# A nanobody against a DUF488 domain-containing protein, one substitution at a time

Our target today is a DUF488 domain-containing protein from Clostridia, and here is the stretch we work with, numbered straight along the chain: MLKVYTAPMNYNGDKKTLDVTVKSGEETFAPTWAMVMKTKKGEMSWAEYKKKYYEKMRESYRQNRERWQDLLEQEEIVLLCYCSSPESCHRRLLADMLVEAGAEYRGELAGGSEGNSNSRSNM

The binder is a nanobody, numbered the same way, and this is the sequence we start from: QVQLQESGGGLVQAGGSLRLSCAASGSSGRIIILTWYRQAPGKQREWVATMEILEPPEYASSVEGRFTLSRDNAKNTVYLQMNSLKPEDTAVYYCNLYRRRRHYWGQGTQVTVSS

Predicted starting complex, target first:
């Protein structure tokens, strides 16, 4: 049974991670750039976002069943995104889809150092 | 290894019902794609129904409306509810699990529908 966690992008623990963002993550599990931009502009409700994300994920499954099978057969995974909270984030939506497919959601893990600490100069 | 066990077959009169089960066991027996086939004596094996996660179940036209797939994730089991059975449904029923590019088969369960 796959154990699913969610975490912010600055997660620095030992568990295997999956980046599900548009910019740096796997396209198979990411939303579209249009969805991200409309949400930032306040032009898309959360209900509409959820519907579109689930539609994209079902299409992604049809196009890449083997990648989804590989994910579901892992022992555990940490889904990463930049959102501050999982409650209004596609990382939680993806976790819920995986639970529908037989996984167990184990909750949100704390991030590591403050996100902006990665932007500090290491000189 | 994945092990599959079919059960629920038997003798039933036409118009009756049976529920077949396919239980998967083993450390990696997660059911993602499971297909039922059947084979009558002297005939080729034919596809009956497929259960796949994130997709609607699919049925052969000969059984659509009469047979229904369902699953119990806690028991790692898929069910085939067979209603309005006909003598033409008489066959050995097999479940097949497709996983990591490999096919796993159960031993089969006999369904006999008397007229």
């Amino acid at each position: 049974m796959l154990k699913v966690y969610t975490a912010p992008m600055n997660y620095n623990g030992d568990k295997k991670t999956l980046d599900v963002t548009v910019k740096s993550g796997e396209e198979t599990f990411a939303p579209t750039w249009a969805m991200v931009m409309k949400t930032k502009k306040g032009e898309m409700s959360w209900a509409e976002y959820k519907k579109k994300y689930y539609e994209k994920m079902r299409e992604s499954y049809r196009q890449n069943r083997e990648r989804w099978q590989d994910l579901l057969e892992q022992e555990e995974i940490v889904l990463l995104c930049y959102c501050s909270s999982p409650e209004s984030c596609h990382r939680r939506l993806l976790a819920d889809m995986l639970v529908e497919a037989g996984a167990e959601y184990r909750g949100e893990l704390a991030g590591g150092s403050e996100g902006n600490s990665n932007s500090r100069s290491n000189m | 290894q994945v092990q599959l066990q079919e059960s629920g077959g038997g003798l039933v009169q036409a118009g009756g019902s049976l529920r077949l089960s396919c239980a998967a066991s083993g450390s990696s027996g997660r059911i993602i794609i499971l297909t039922w086939y059947r084979q009558a004596p002297g005939k080729q094996r034919e596809w009956v129904a497929t259960m796949e996660i994130l997709e609607p179940p699919e049925y052969a036209s000969s059984v659509e409306g009469r047979f229904t797939l369902s699953r119990d994730n806690a028991k790692n089991t898929v069910y085939l509810q067979m209603n309005s059975l006909k003598p033409e449904d008489t066959a050995v029923y097999y479940c097949n699990l497709y996983r990591r590019r490999r096919h796993y088969w159960g031993q089969g369960t006999q369904v006999t529908v008397s007229s």

Everything I tell you about structure or outcome is computed, read from predicted models and judged at the binding interface, not measured at the bench.

## Round 1: Arg30Asn

We begin in the first binding loop, CDR1, with Arg30Asn. In the starting design, the binder's Arg30 lies against the target's Met1, Leu2 and Leu72, and its side chain hydrogen-bonds to the backbone of Leu72 and Gly102.

Swapped into the starting design, the Arg30Asn change is predicted to boost binding to the target, so it is carried forward.

Yet Asn30 only grazes Leu72, Ala101 and Gly102, and the binder's Arg100 no longer packs against Glu73. The shorter side chain gives up contacts, so the contacts do not explain the gain.

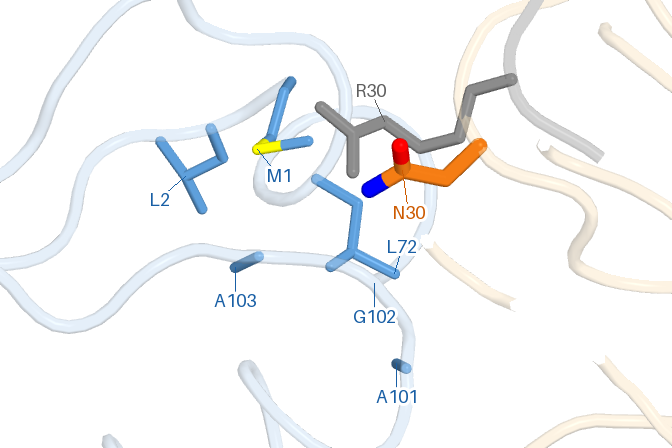
Close-up of Arg30Asn, with the old side chain in gray, the new one in orange, and target residues including Met1, Leu2, Leu72 and Gly102 in blue. In every panel, a dashed line is a polar contact in that particular model; the discussion ignores those that don't recur across predictions.

## Round 2: Ile53Val

Next comes CDR2, with Ile53Val. The binder's Ile53 packs against the target's Tyr61 and Ala101.

The Ile53Val variant's engagement with the target likely intensifies, and Val53 joins the best design so far.

Val53 keeps both contacts. Beside it, Leu54 now also reaches Glu100 and Ala101. There are losses too: Ile32 leaves Tyr61, Asn73 gives up its hydrogen bond to the backbone of Glu100, and Arg100 loses its salt bridge with Asp70. My inference is that a slightly smaller nonpolar side chain fits this spot a little better.

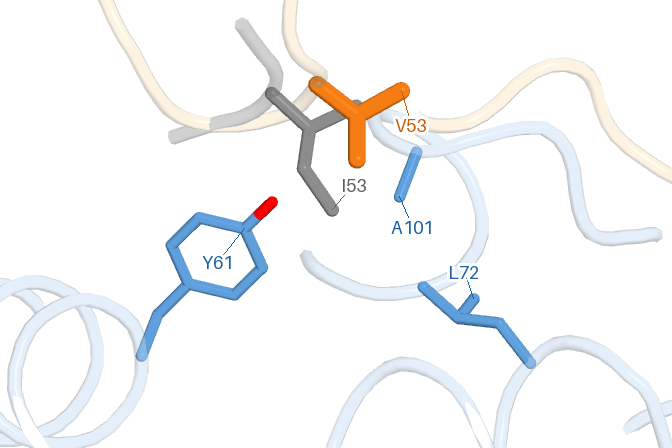
Close-up of Ile53Val beside the target's Tyr61, Leu72 and Ala101.

## Round 3: Ser28Gly/Asn30Arg/Ile32Leu/Glu52Asp

Now four substitutions at once: Ser28Gly, Asn30Arg and Ile32Leu in CDR1, and Glu52Asp in CDR2. Ser28 has no lasting contact with the target. Asn30 rests on Gly102, and Ile32 on Gln69, Leu72 and Glu73. Glu52 packs against Tyr61, hydrogen-bonds to it, and forms a salt bridge with Arg65, which it also packs against.

The binder is altered by Ser28Gly/Asn30Arg/Ile32Leu/Glu52Asp. Its grip on the target is thereby tightened, the model predicts, and all four are carried forward.

So arginine is back at position 30, but in a new role: its backbone now hydrogen-bonds to Gln69 and Glu73. Leu32 stays on Gln69 and Leu72, and Asp52 keeps the hydrogen bond and the salt bridge. Arg100 regains Asp70, while Leu54 leaves Met97. Because the four arrived together, we can't say which one matters most.

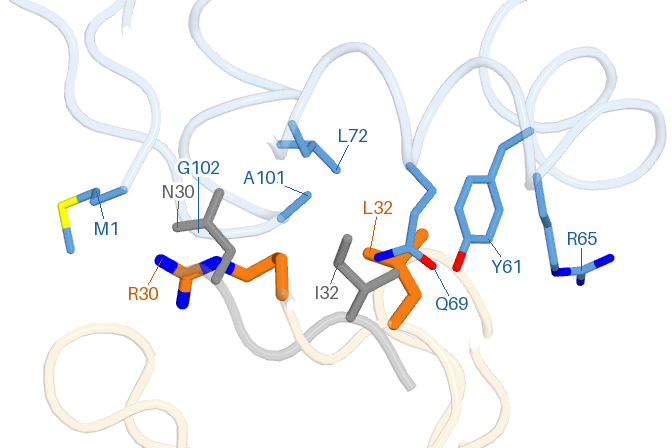
Close-up of Asn30Arg and Ile32Leu, with target residues including Gln69, Leu72, Ala101 and Gly102.

## Round 4: Glu55Gly

We stay in CDR2 for Glu55Gly. The binder's Glu55 packs against the target's Tyr61 and Arg62, and holds Arg62 in a salt bridge.

Swapped into the best design so far, the Glu55Gly change is predicted to impair binding badly, so Glu55 stays.

Gly55 has only a faint touch on Arg58. The disturbance spreads: Arg30 loses its backbone hydrogen bond to Glu73, Val53 comes off Tyr61, and Leu54 comes off Glu100. Glycine has no side chain to offer a positively charged patch, which probably accounts for much of the loss.

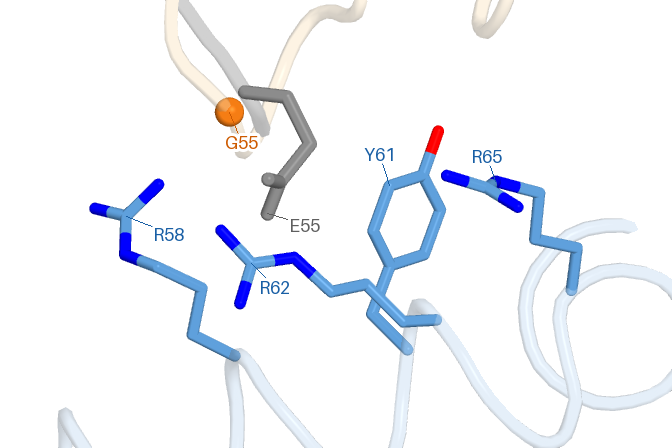
Close-up of Glu55Gly near the target's Arg58, Tyr61, Arg62 and Arg65.

## Round 5: Gly29Val/Ile33Asn/Glu55Leu/Arg99Tyr

This round combines Gly29Val, Ile33Asn, Glu55Leu and Arg99Tyr. Gly29 brushes Glu73, and Ile33 packs against Arg65. Glu55 holds Tyr61 and Arg62 as before. Arg99, in CDR3, packs against Gln69 and forms a salt bridge with Glu73.

The variant's engagement with the target likely fades, and none of the four is kept.

Leu55 still packs against Arg58, Tyr61 and Arg62, but without a charge. Tyr99 keeps Gln69 and has a hydrogen bond to Glu73 where the salt bridge was. Asn33 barely meets Arg65, and Val29 has no lasting contact. Two charged pairings vanish together, a plausible cause, though the round cannot assign blame to any single substitution.

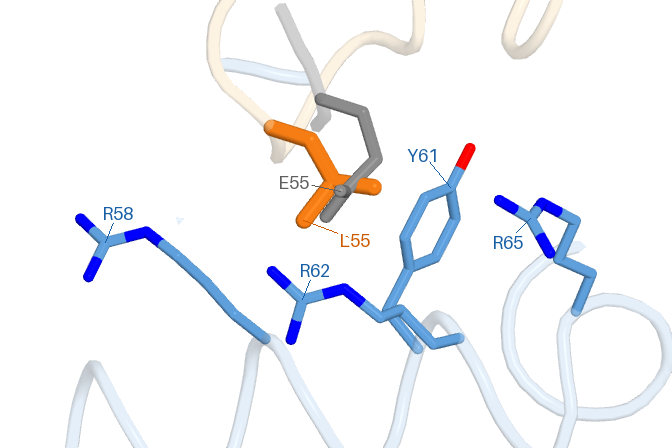
Close-up of Glu55Leu near the target's Arg58, Tyr61, Arg62 and Arg65.

## Round 6: Leu32Asn/Asp52Glu/Glu55Phe/Pro57Leu

Four more: Leu32Asn, Asp52Glu, Glu55Phe and Pro57Leu. Leu32 sits on Gln69 and Leu72. Asp52 engages Tyr61 and Arg65, and Glu55 engages Tyr61 and Arg62. Pro57 makes no steady contact.

The binder is altered by Leu32Asn/Asp52Glu/Glu55Phe/Pro57Leu. Its grip on the target is thereby greatly loosened, according to the prediction, and the best design so far stands.

The model doesn't settle on a reliable placement for this variant, so there are no new contacts to read. Losing a nonpolar side chain at 32 and a negative charge at 55 may both contribute, but the round can't separate them.

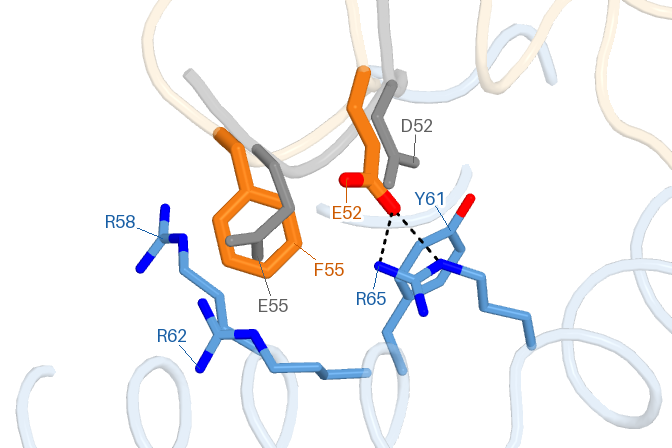
Close-up of Glu55Phe and Asp52Glu near the target's Arg58, Tyr61, Arg62 and Arg65.

## Round 7: Leu54Ile

Now a subtle one, Leu54Ile in CDR2. The binder's Leu54 packs against the target's Tyr61, Trp68, Glu100 and Ala101, and its backbone hydrogen-bonds to Arg58.

Swapped into the best design so far, the Leu54Ile change is predicted to impair binding severely. Leu54 remains.

Ile54 keeps Tyr61 and Trp68 and picks up Met97, but the backbone bond to Arg58 is gone. So are both of Arg30's backbone bonds, to Gln69 and Glu73, and Val53's packing on Tyr61. Arg100 gains a backbone bond to Gln69. Leucine and isoleucine are equally greasy and equal in size, so the difference presumably lies in shape.

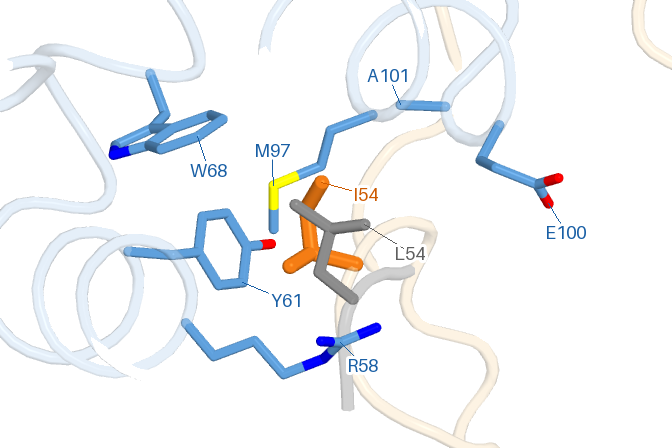
Close-up of Leu54Ile, with target residues including Tyr61, Trp68, Met97 and Ala101.

## Round 8: Leu54Asn

Same position, different chemistry: Leu54Asn. The old residue is again Leu54, set among Tyr61, Trp68, Glu100 and Ala101, with its backbone bonded to Arg58.

The Leu54Asn variant's engagement with the target likely fades, and by a wide margin. It is set aside.

Here too the predicted placement is too uncertain to give contacts. A polar side chain is likely a poor match for neighbors such as Trp68 and Ala101.

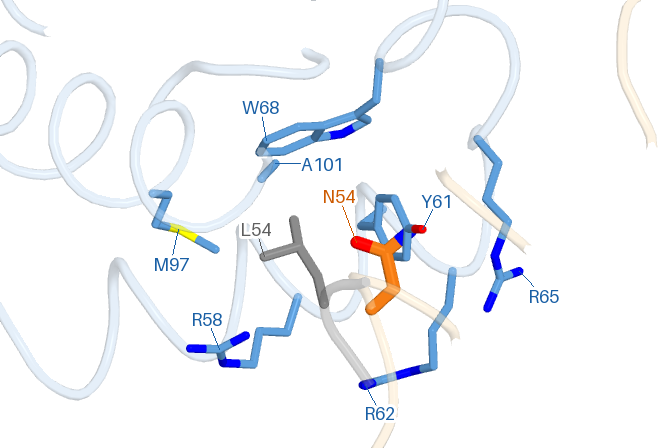
Close-up of Leu54Asn laid onto the earlier design's pose, with target residues including Tyr61, Trp68, Met97 and Ala101.

## Round 9: Gly29Val

Back to CDR1 for Gly29Val, this time alone. The binder's Gly29 just brushes the target's Glu73.

The binder is altered by Gly29Val. Its grip on the target is thereby tightened, by the model's reckoning, and Val29 becomes part of the best design so far.

Val29 itself still only brushes Glu73. The visible change is next door, where Leu32 now also packs against Tyr61. Perhaps the bulkier residue helps the loop indirectly, but the contacts explain little.

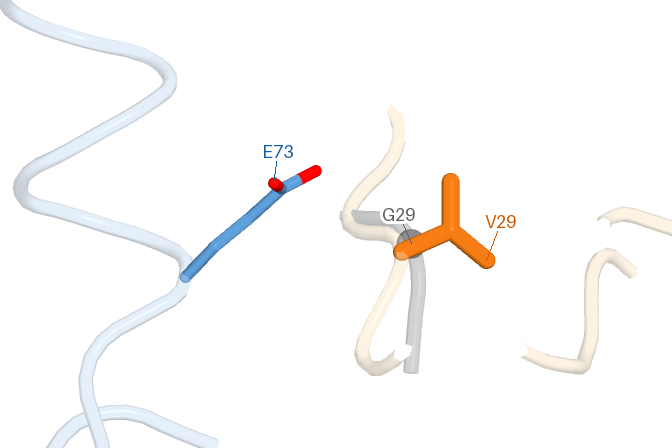
Close-up of Gly29Val beside the target's Glu73.

## Round 10: Glu55Ser

We return to position 55 with Glu55Ser. Glu55 still packs against Tyr61 and Arg62, and still pairs with Arg62 in a salt bridge.

Swapped into the best design so far, the Glu55Ser change is predicted to impair binding to the target, so glutamate is retained.

Ser55 lightly touches Tyr61, Arg62 and Arg65. It is polar, but short and uncharged, so it likely cannot replace what glutamate offers those arginines.

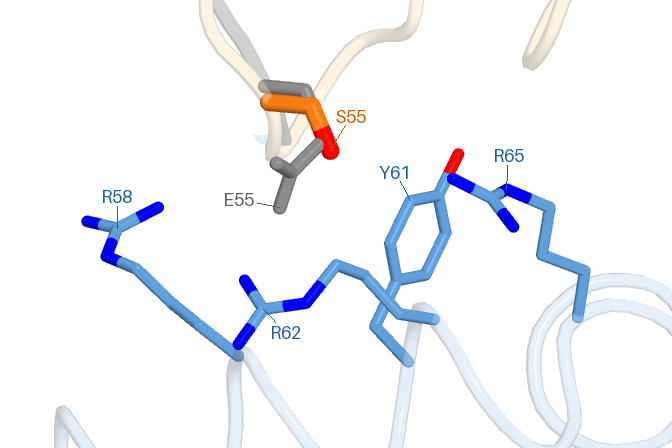
Close-up of Glu55Ser near the target's Arg58, Tyr61, Arg62 and Arg65.

## Round 11: Asp52Gly

Two positions earlier, we have Asp52Gly. The binder's Asp52 packs against Tyr61, hydrogen-bonds to it, and forms a salt bridge with Arg65.

The Asp52Gly variant's engagement with the target likely fades sharply, and Asp52 stays in place.

Gly52 scarcely meets Tyr61, and the whole binder shifts on the target. Ile33 moves onto Gln69 with packing and a backbone bond, and Val53's backbone bonds to Tyr61. Arg30 loses its hold on Gln69 and Glu73. Removing the negative charge that faces Arg65 is the likely root, and the new contacts do not seem to compensate.

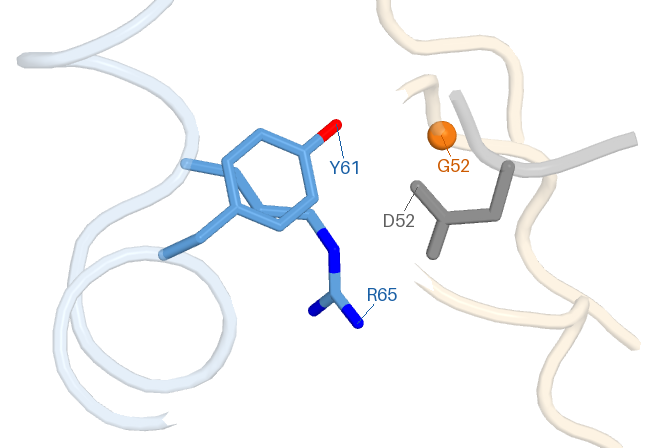
Close-up of Asp52Gly beside the target's Tyr61 and Arg65.

## Round 12: Arg99Ile

Over to CDR3, with Arg99Ile. The binder's Arg99 packs against Gln69 and forms a salt bridge with Glu73.

The binder is altered by Arg99Ile. Its grip on the target is thereby much loosened, the prediction says, and Arg99 is kept.

Ile99 still packs against Gln69, but it has no charge for Glu73. Arg30's backbone bond to Glu73 and Arg100's salt bridge with Asp70 go as well. The lost positive charge is the simplest explanation.

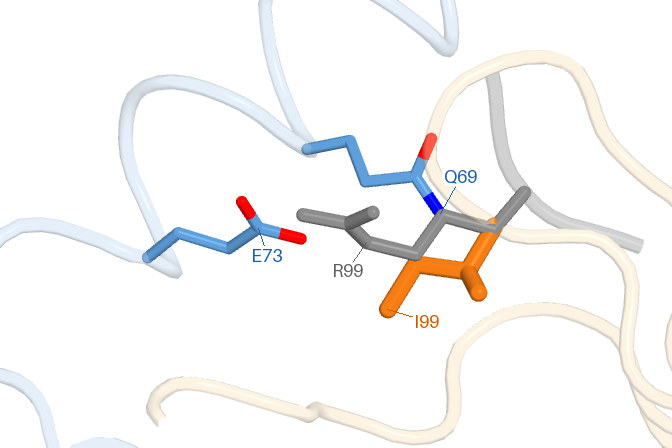
Close-up of Arg99Ile beside the target's Gln69 and Glu73.

## Round 13: Gly28Asp/Arg99His/Arg100Pro/Arg101Lys

This round takes in Gly28Asp, Arg99His, Arg100Pro and Arg101Lys. Gly28 grazes Glu73. Arg99 holds Gln69 and Glu73, Arg100 forms salt bridges with Asp70 and Glu73, and Arg101 packs against Glu66 and pairs with it.

Swapped into the best design so far, this combined change is predicted to impair binding heavily, and nothing is carried forward.

His99 keeps Gln69 and hydrogen-bonds to Glu73. Pro100 packs against Glu66 and Gln69, Lys101 finds no steady partner, and Asp28 only grazes Glu73. The arginines' salt bridges are gone, which likely hurts on so acidic a surface, though the shares can't be divided.

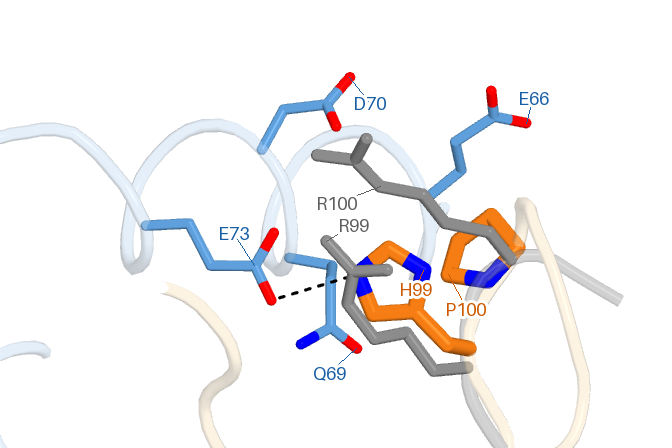
Close-up of Arg100Pro and Arg99His near the target's Glu66, Gln69, Asp70 and Glu73.

## Round 14: Leu32Arg

Back in CDR1, we meet Leu32Arg. The binder's Leu32 now packs against the target's Tyr61, Trp68, Gln69 and Leu72.

The Leu32Arg variant's engagement with the target likely fades, again by a large step. Leu32 stays.

Arg32 does find partners: a salt bridge with Glu73, a side-chain hydrogen bond to the backbone of Ala101, and packing on Leu72. Tyr98 gains Glu66, and Arg100's backbone gains Gln69. But Arg30 loses its contacts with Gln69 and Glu73. Trading a nonpolar side chain for a charged one probably costs more here than the new polar contacts return.

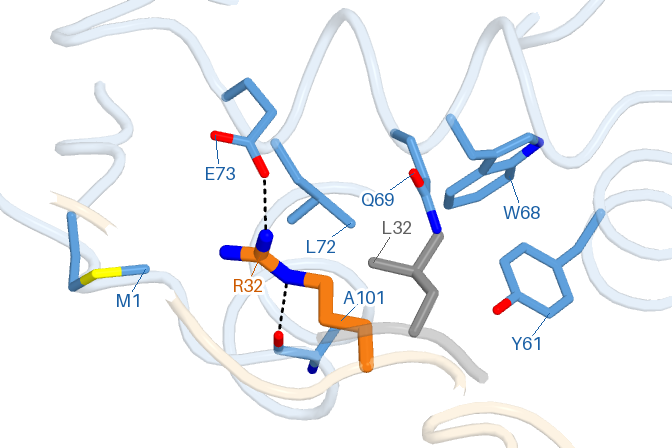
Close-up of Leu32Arg, with target residues including Tyr61, Trp68, Leu72, Glu73 and Ala101.

## Round 15: Asp52Trp/Val53Trp/Leu54Met/Arg101His

Here we have Asp52Trp, Val53Trp, Leu54Met and Arg101His. Asp52 holds Tyr61 and Arg65, and Val53 packs against Tyr61 and Ala101. Leu54 sits among Tyr61, Trp68, Glu100 and Ala101, with its backbone bonded to Arg58. Arg101 pairs with Glu66.

The binder is altered by Asp52Trp/Val53Trp/Leu54Met/Arg101His. Its grip on the target is thereby far looser, as modelled, and the best design so far is unchanged.

Trp53 spreads over Tyr61, Trp68, Leu72 and Ala101. Trp52 packs against Arg65, Met54 against Arg58, Tyr61 and Met97, and His101 against Glu66. There is plenty of packing, but the salt bridges at 52 and 101 are lost, which may be part of the cost.

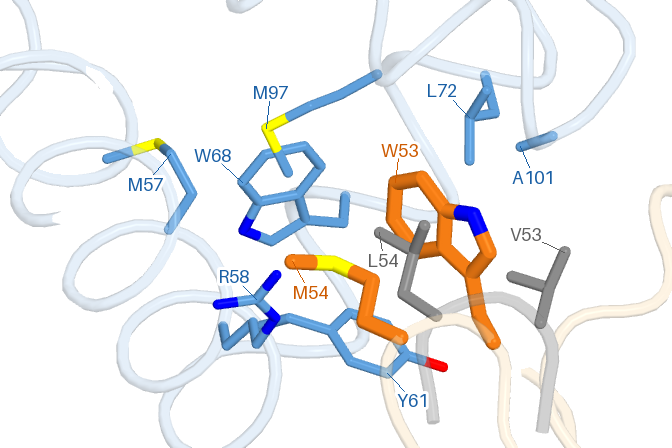
Close-up of Leu54Met and Val53Trp, with target residues including Arg58, Tyr61, Trp68, Met97 and Ala101.

## Round 16: Val29Leu/Asp52Ala/Leu54Val/Glu55Asp

Another four: Val29Leu, Asp52Ala, Leu54Val and Glu55Asp. Val29 brushes Glu73. Asp52, Leu54 and Glu55 hold the contacts we already know, with Tyr61 common to all three.

Swapped into the best design so far, this set is predicted to impair binding drastically, and all four are dropped.

No dependable placement emerges, so contacts can't guide us. The lost charge at 52 and the shorter side chains at 54 and 55 are all possible causes.

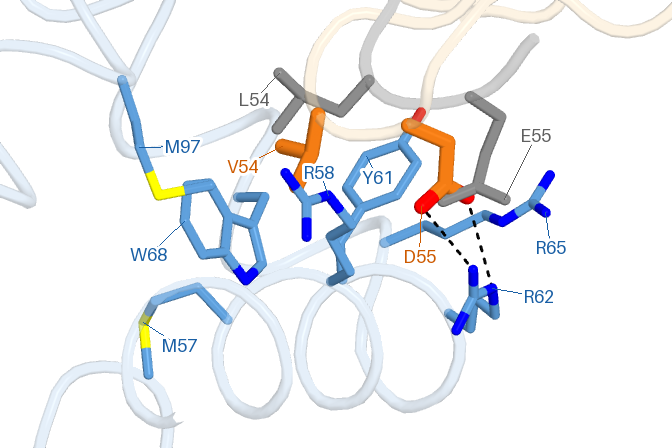
Close-up of Leu54Val and Glu55Asp, with target residues including Arg58, Tyr61, Arg62, Trp68 and Met97.

## Round 17: Arg99Phe

CDR3 once more, with Arg99Phe. Arg99 still packs against Gln69 and pairs with Glu73.

The Arg99Phe variant's engagement with the target likely fades, and strongly so. Arginine holds its place.

Phe99 packs against Glu73 but cannot pair with its charge. Arg30 loses its backbone bonds to Gln69 and Glu73, and Leu32 leaves Tyr61. Tyr98 gains a hydrogen bond to Glu66. An aromatic ring seems no substitute for a positive charge here.

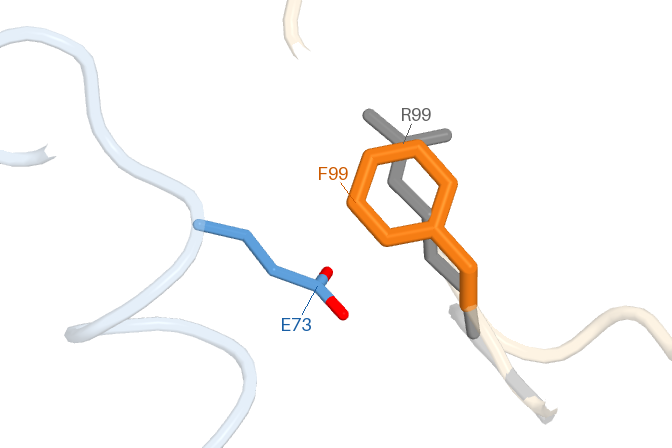
Close-up of Arg99Phe beside the target's Glu73, with the old binder laid onto the new pose.

## Round 18: Leu54Phe

And position 54 again, with Leu54Phe. Leu54 packs against Tyr61, Trp68, Glu100 and Ala101, and its backbone bonds to Arg58.

The binder is altered by Leu54Phe. Its grip on the target is thereby kept about as it was, the model suggests, so the best design so far is not replaced.

Phe54 keeps the backbone bond to Arg58 and the packing on Tyr61, Trp68 and Ala101, and adds Met97. Asn73 gains a hydrogen bond to the backbone of Glu100. A large nonpolar ring appears to be tolerated among these neighbors.

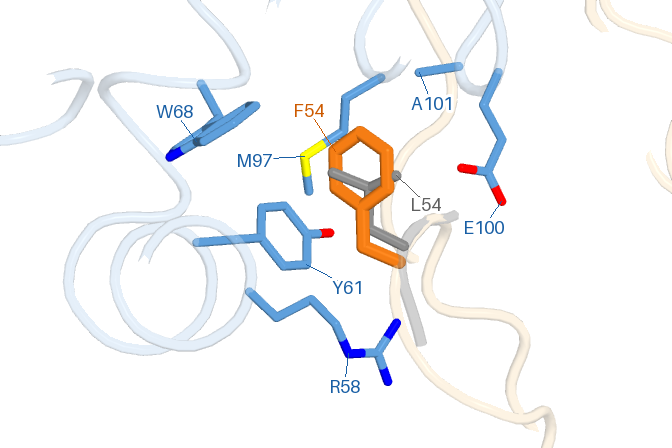
Close-up of Leu54Phe, with target residues including Arg58, Tyr61, Trp68, Met97 and Ala101.

## What this target wants from a binder

The overall best is the design from round 9, predicted to bind far better than the start. It carries Ser28Gly, Gly29Val, Ile32Leu, Glu52Asp and Ile53Val, with the original arginine back at position 30: QVQLQESGGGLVQAGGSLRLSCAASGSGVRILILTWYRQAPGKQREWVATMDVLEPPEYASSVEGRFTLSRDNAKNTVYLQMNSLKPEDTAVYYCNLYRRRRHYWGQGTQVTVSS

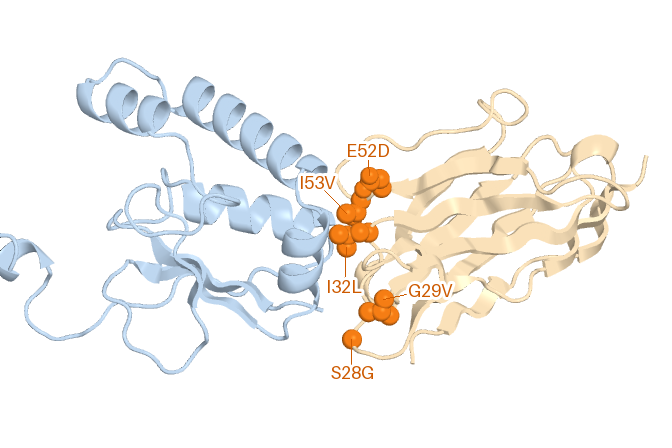
The whole final complex, with the target in pale blue, the binder in pale orange, and the side chains that differ from the start as orange spheres.

What do the predictions favor? First, charges that answer the target's own. Facing Arg62 and Arg65, they favor acids in CDR2: glutamate at 55, where glycine and serine each lose alone, and aspartate at 52, where glycine loses badly. Glutamate at 52 also makes the salt bridge in the starting design, and its comparison with aspartate was never isolated.

Facing Glu66, Asp70 and Glu73, they favor arginines in CDR3. Position 99 has the clearest support, since isoleucine and phenylalanine each fail there alone. Arginines at 100 and 101 make fitting salt bridges, but they were changed only in combinations.

Second, the right nonpolar side chains in between. Position 54 favors leucine, with phenylalanine about as good. Isoleucine and asparagine fail alone, so being greasy is not enough. Position 32 favors leucine over arginine, and position 53 favors valine over isoleucine.

Some positions stay open. Valine at 29 helps alone, for reasons the contacts barely show. At 30, asparagine helped early, yet arginine returned within a winning group, so neither is settled. Glycine at 28 was never tested by itself.

What to avoid, then, is trimming the acids at 52 and 55, replacing Arg99 with an uncharged residue, or putting polar or poorly shaped side chains at 54. And new contacts alone are no guarantee: Arg32 gained several, and was still predicted to bind far worse.